The target was a Raf-like protein from Bifidobacterium.

Target sequence: MGKTVVGSISARFAELRRKLGVMQEFLVQCGGIGEDHRFFTEFTGRGDDISPSFHLLSIPEGTETLAIVLRDESHPIFGSMTHWLIWNLPVDPDIAANIAKGTRSGRGNARQGVAYGWHRYRGPKPPKGTTHRYVFTVYAVNGELDLGGMTTLRRLRKAMRGKVLGIGRVEGLFE

Starting binder sequence: MEDWVFQLANVSIEEGIKRLEELAARTRDPRLRAGIEKIIEYLRTNPEKSPREAVVMLDDVLDKLY

A model of the two together, with the target as the first chain:
Amino acid sequence: MGKTVVGSISARFAELRRKLGVMQEFLVQCGGIGEDHRFFTEFTGRGDDISPSFHLLSIPEGTETLAIVLRDESHPIFGSMTHWLIWNLPVDPDIAANIAKGTRSGRGNARQGVAYGWHRYRGPKPPKGTTHRYVFTVYAVNGELDLGGMTTLRRLRKAMRGKVLGIGRVEGLFE
Amino acid sequence: MEDWVFQLANVSIEEGIKRLEELAARTRDPRLRAGIEKIIEYLRTNPEKSPREAVVMLDDVLDKLY
């Protein structure tokens, strides 16, 4: 009775959000960013430059794949610079660090595109004496994307149009 | 057209600049042309950089305009 009614209402809201294109925000925790909101050096161009771990809370119902985009939002000439593109990650609240380089990441059907990281994560490395703001955006996507290894951010966003159920962001600074 | 990613990947800096100049010359939208010219100037003043960075910059310009 109450369980059935609650489940039906929840399913209807999820369906309505998809039909209206309303994106749900969910929480993203990044193992590469400390309590001071700074990247640990291991996950930057001044260290091992490996991708950090992520823990996702409240991933929307109906999510079939995850995508991650890293952007420098403090680029002095162009305003922003895309550092990393990965999509078709399997749905899991935990994404382990150190995603392998290559167009195929070894994480299910996930693929990496062309950004400042060319088929790989490329972390912060701002000019010495400057502090840049970097934002990870995680997309909850309602299906797999049919994209090859020469995919840019613009192409990724175009393919995701109408398929994103939710987004989560986490930012960090690095000097 | 959409092959500009392939046209800029793995070429010399001089060839990359030449291809961007050709693109700018046939670009009618002045906002896009200005963006391309900014990328060309960046590559000229940073000769150790790869035209692959131009791919990323041009993609960002296109994303913001269209």

All structures and outcomes here were computed rather than measured, with each effect reflecting a model's assessment of the predicted interface.

## Variant 1: Glu53Gln

Glu53Gln, in the binder's fourth helix, was predicted to disfavor binding. The glutamate had packed against target Tyr116, which glutamine only grazed, and binder Glu2 lost its salt bridge to target Arg155. Since the side chains are similar in size, the charge may have mattered. The starting design remained the running best.

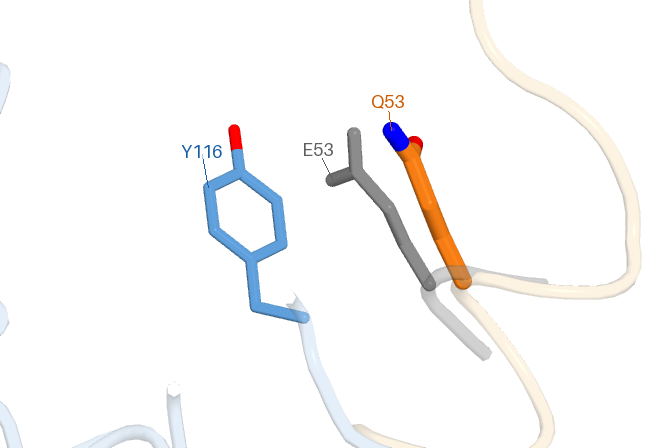
Glu53Gln beside target Tyr116, with the old side chain gray, the new one orange and target residues blue. Each close-up shows one of several predicted models, with close polar atoms joined by dashes; the text counts only contacts that most of the models share.

## Variant 2: Arg52Lys

Arg52Lys, in the same helix, was expected to weaken binding greatly. Both residues lay against target Trp118, but binder Val56 lost contact with target Met81, while binder Asp60 gained hydrogen bonds to target Thr82. Positive charge alone was evidently insufficient, perhaps because arginine's flat guanidinium suits an indole ring better. Arg52 stayed.

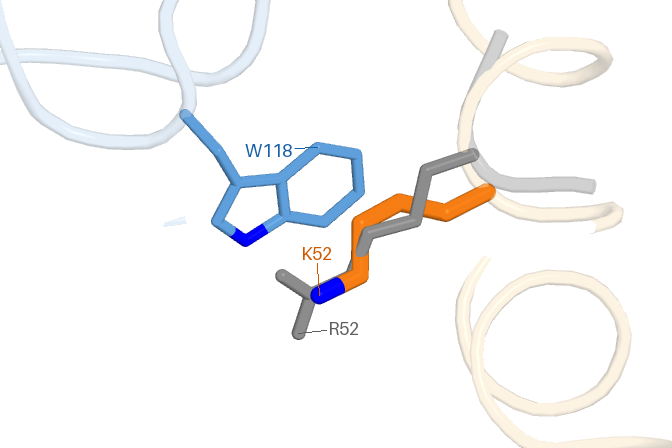
Arg52Lys beside target Trp118.

## Variant 3: Lys49Arg

For Lys49Arg, in a binder loop, predicted binding held steady. Lysine had only brushed target Tyr116, whereas arginine hydrogen-bonded to it, and binder Lys38 gained a hydrogen bond to the backbone of target Ile77. These additions brought no clear benefit, and the substitution was not kept.

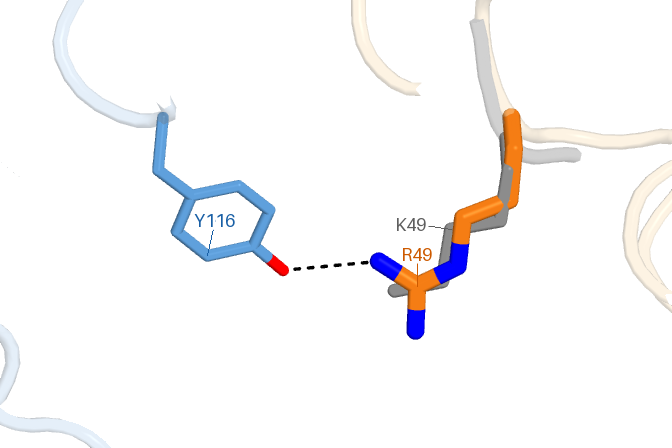
Lys49Arg beside target Tyr116.

## Variant 4: Lys38Ile/Arg52Gln/Asp59Asn

Lys38Ile/Arg52Gln/Asp59Asn strongly disfavored binding in the model, which could not place the binder reliably. Lys38, in the third helix, had rested on target Ile77 and Phe78, and Arg52 on Trp118. Asp59, in the fourth helix, had hydrogen-bonded to target Thr152 and the backbone of Leu153 and Arg154. Asparagine may accept such bonds less well, but the substitutions could not be judged separately. All were dropped.

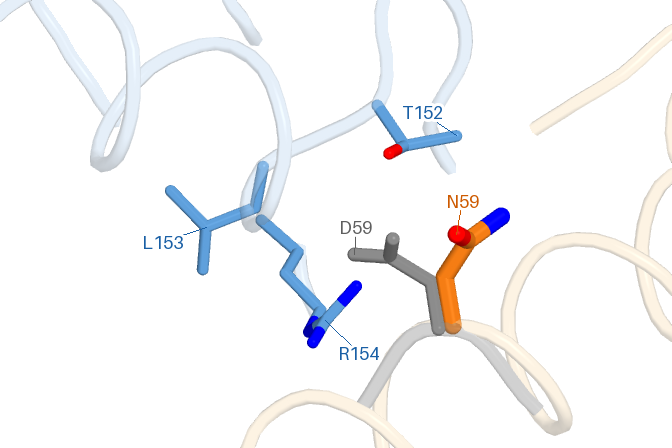
Asp59Asn near target Thr152, Leu153 and Arg154, with the variant laid onto the earlier pose.

## Variant 5: Lys49Gln/Arg52Gln/Asp63Ser

Lys49Gln/Arg52Gln/Asp63Ser was expected to weaken binding substantially. Gln49 made no lasting target contact, while Gln52 still packed against target Trp118. Asp63, in the fourth helix, had lain against target Arg154 and formed a salt bridge with Arg157; the short, neutral serine hardly reached either. Losing that pairing or Arg52 could each have contributed, and the running best stood.

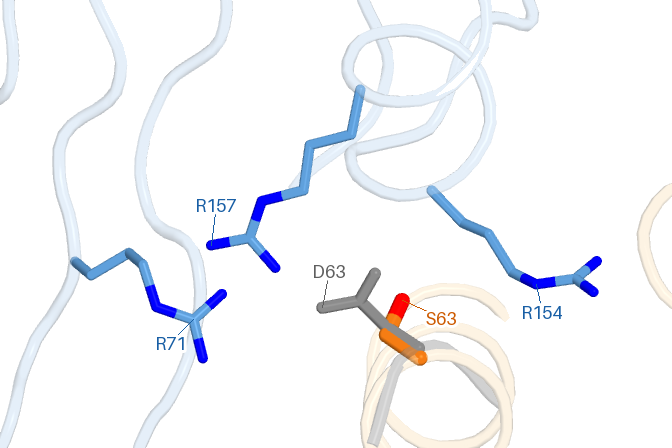
Asp63Ser near target Arg71, Arg154 and Arg157.

## Variant 6: Glu2Pro

With Glu2Pro, near the binder's N-terminus, predicted binding worsened sharply. Proline could not replace glutamate's salt bridge to target Arg155 and found no stable contact, although binder Phe6 now touched target Thr152. The lost charge or the stiffer backbone may have been responsible. Glu2 was retained.

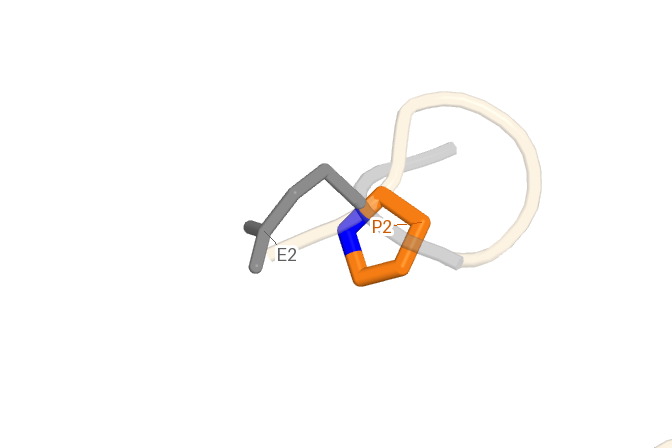
Glu2Pro, with the old binder laid onto the new pose and no target residue close enough to draw.

## Variant 7: Met57Ile/Asp59Leu/Leu62Trp

Met57Ile/Asp59Leu/Leu62Trp, all in the fourth helix, was computed to disfavor binding heavily and gave no trustworthy pose. Met57 had packed against target Phe78 and Met81, and Leu62 against Arg154. A leucine side chain cannot make Asp59's hydrogen bonds, and tryptophan adds considerable bulk, but neither explanation was tested alone. The variant was discarded.

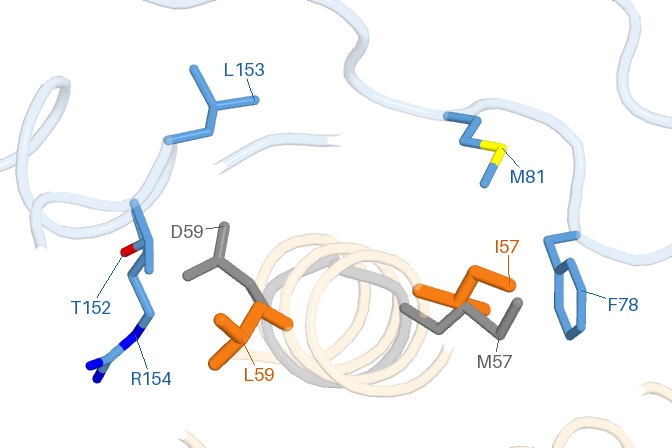
Asp59Leu and Met57Ile near target Phe78, Met81, Thr152, Leu153 and Arg154.

## Variant 8: Tyr66Trp

Tyr66Trp, at the binder's C-terminus, was expected to weaken binding markedly. Both rings only skimmed target Arg154, yet the pose shifted. Binder Asp63 stopped packing against Arg154 and gained a salt bridge to target Arg71, while binder Asp60 hydrogen-bonded to target Thr82. The rearrangement may explain the loss better than the terminal contact does. Tyr66 stayed.

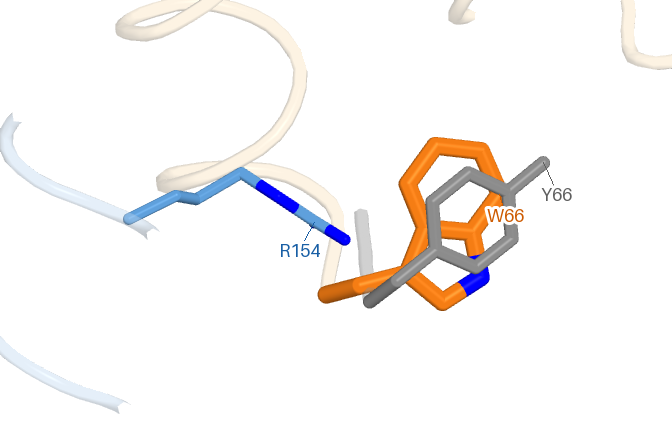
Tyr66Trp beside target Arg154.

## Variant 9: Phe6Tyr

For Phe6Tyr, in the first helix, predicted binding worsened. Tyrosine preserved the packing against target Met150 and added packing and a hydrogen bond with Arg155. Binder Glu2 also gained a salt bridge to target Arg154, but binder Val55 came off target Trp118. The polar gains apparently did not repay that hydrophobic loss, and Phe6 was kept.

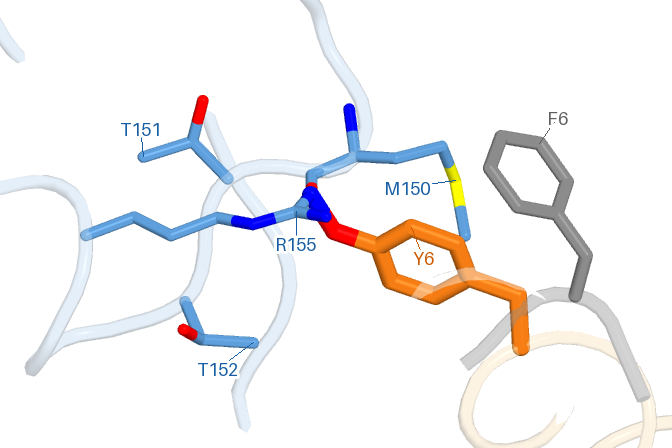
Phe6Tyr near target Met150, Thr151, Thr152 and Arg155.

## Variant 10: Ile39His/Glu53Ile/Asp63Lys

Ile39His/Glu53Ile/Asp63Lys was predicted to disfavor binding severely, leaving the binder's placement uncertain. Ile39, in the third helix, had contacted target Phe78, and Glu53 had contacted Tyr116. Replacing Asp63 with lysine would put a positive charge beside target Arg154 and Arg157. Repulsion was plausible, though the other substitutions may have shared the blame. None was carried forward.

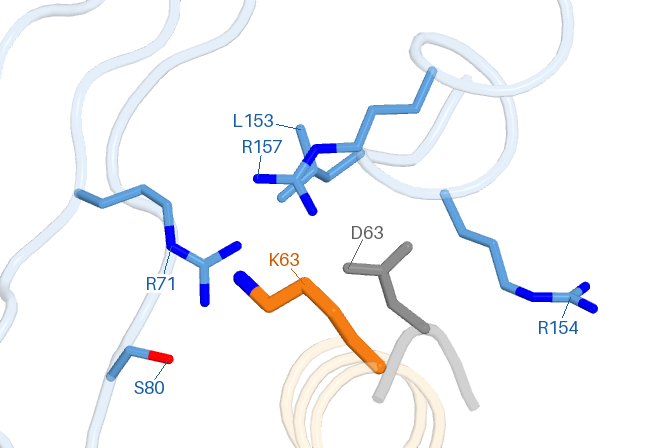
Asp63Lys near target Arg71, Arg154 and Arg157, with the variant laid onto the earlier pose.

## Variant 11: Arg52Tyr

Arg52Tyr was expected to weaken binding considerably. Tyrosine still packed against target Trp118, and binder Asp60 and Asp63 gained contacts with target Thr82 and Arg157, respectively. As with lysine, however, binder Val56 lost target Met81. This suggested that arginine helped seat the helix in a way that simply touching Trp118 did not. The running best was unchanged.

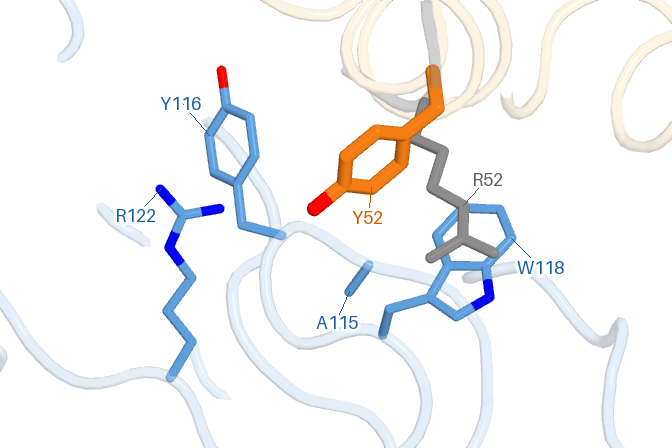
Arg52Tyr near target Ala115, Tyr116, Trp118 and Arg122.

## Variant 12: Arg52Gln/Val55Asp/Asp60Glu

With Arg52Gln/Val55Asp/Asp60Glu, predicted binding fell steeply and no dependable pose emerged. Arg52 and Val55 had both packed against target Trp118, where an aspartate would probably be unwelcome. Asp60 had formed a salt bridge with target Arg71 and a hydrogen bond with Ser80, and glutamate lengthened that side chain. The effects were inseparable, and the variant was set aside.

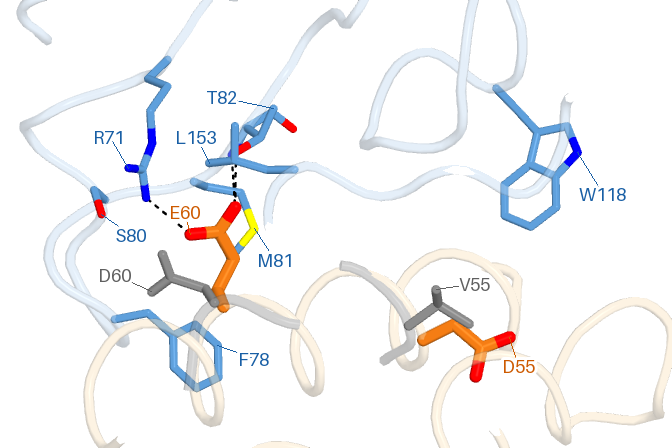
Asp60Glu and Val55Asp near target Arg71, Phe78, Ser80, Met81 and Trp118.

## Variant 13: Tyr42Leu

Tyr42Leu, in the third helix, disfavored binding in the prediction. Leucine kept tyrosine's contact with target Ile77 and added Phe78, which binder Val61 also reached. However, binder Asp59 and Asp63 no longer packed against target Arg154. The smaller side chain may have favored one side of the interface at the other's expense. Tyr42 remained.

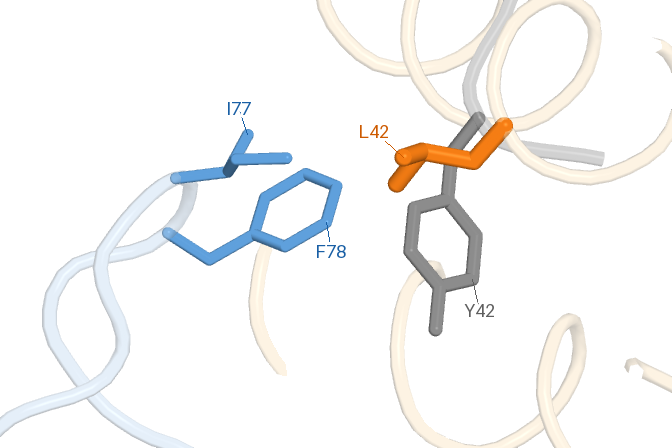
Tyr42Leu beside target Ile77 and Phe78.

## Variant 14: Val5Leu/Arg52Ile/Lys64Asn

Val5Leu/Arg52Ile/Lys64Asn was expected to weaken binding greatly, and the model settled on no reliable arrangement. Val5, in the first helix, had touched target Met150, while Lys64, in the fourth, had hydrogen-bonded to the backbone of target Phe78. Removing Arg52 from Trp118 was a likely contributor, given the earlier single substitutions, but was not isolated here. The starting design remained the running best.

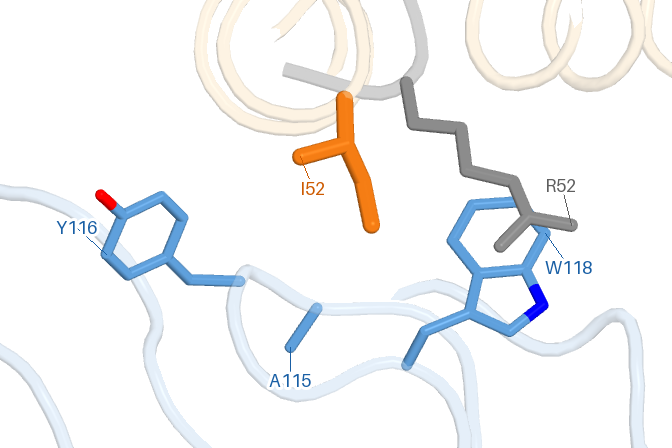
Arg52Ile near target Ala115, Tyr116 and Trp118.

## Variant 15: Asp60Thr

For Asp60Thr, in the fourth helix, predicted binding improved. Threonine gave up the salt bridge to target Arg71 and the hydrogen bond to Ser80, only lightly touching those residues, Phe78 and Met81. Binder Val61 now packed against Phe78. A neutral side chain may be cheaper to bury beside this partly hydrophobic loop. This variant became the running best.

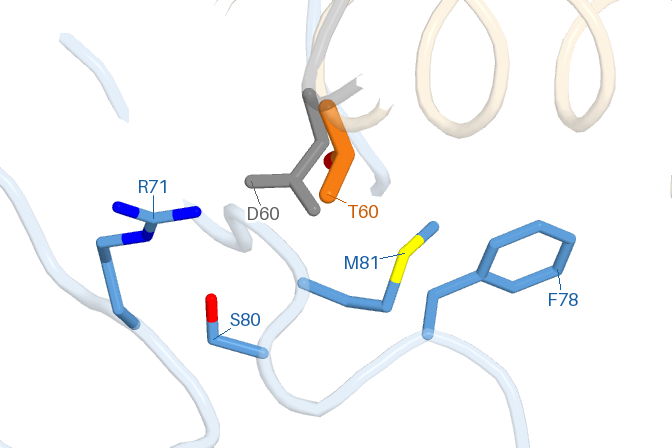
Asp60Thr near target Arg71, Phe78, Ser80 and Met81.

## Variant 16: Ile13Lys/Leu23Met/Met57Ile

Ile13Lys/Leu23Met/Met57Ile, added to Asp60Thr, was predicted to favor binding further. Positions 13 and 23, in the second helix, made no persistent target contact before or after. Ile57 retained methionine's packing against target Phe78 and Met81. Binder Tyr42 gained contact with Phe78 as Val61 lost it, and binder Lys38 and Lys49 hydrogen-bonded to the target's Ile77 backbone and Tyr116, respectively. The binder may have settled more snugly, but no single substitution could be credited. All were kept.

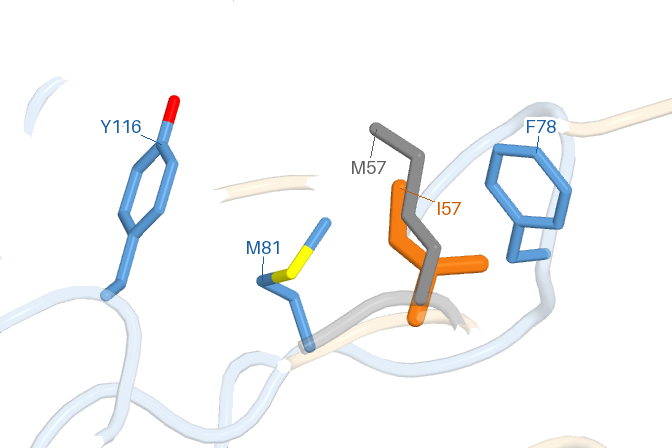
Met57Ile near target Phe78, Met81 and Tyr116.

## What the predictions favor

The best design overall carried Ile13Lys/Leu23Met/Met57Ile/Asp60Thr. Its interface was modelled with confidence, and its predicted binding was far better than that of the starting design.

Final binder sequence: MEDWVFQLANVSKEEGIKRLEEMAARTRDPRLRAGIEKIIEYLRTNPEKSPREAVVILDTVLDKLY

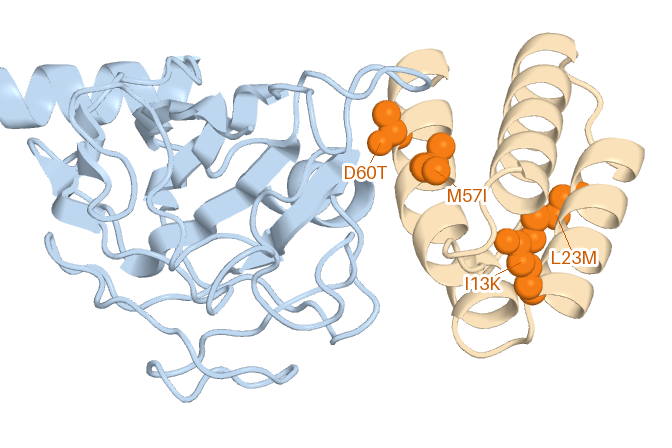
The final complex, with the target pale blue, the binder pale orange and side chains differing from the start as orange spheres.

The predictions favored broad, largely hydrophobic packing. Binder Lys38, Ile39, Tyr42 and Ile57 gathered around target Phe78, with Val56 and Ile57 against Met81. Binder Ala9, Arg52 and Val55 covered target Trp118, while Val5 and Phe6 covered Met150. Arginine was preferred at position 52, phenylalanine over tyrosine at 6, and tyrosine over leucine at 42.

Acidic residues suited particular sites. In the final model, binder Glu53 paired with target Arg122, Asp63 paired with Arg157, and Asp59 hydrogen-bonded to the Thr152–Arg154 segment, although Asp59 and Asp63 were never changed alone. Position 60 instead favored a small, neutral threonine.

The predictions argued against replacing Arg52, neutralizing Glu53, putting proline at position 2 or enlarging Tyr66. They also discouraged adding polar contacts at the expense of packing against target Met81, Trp118 or Arg154.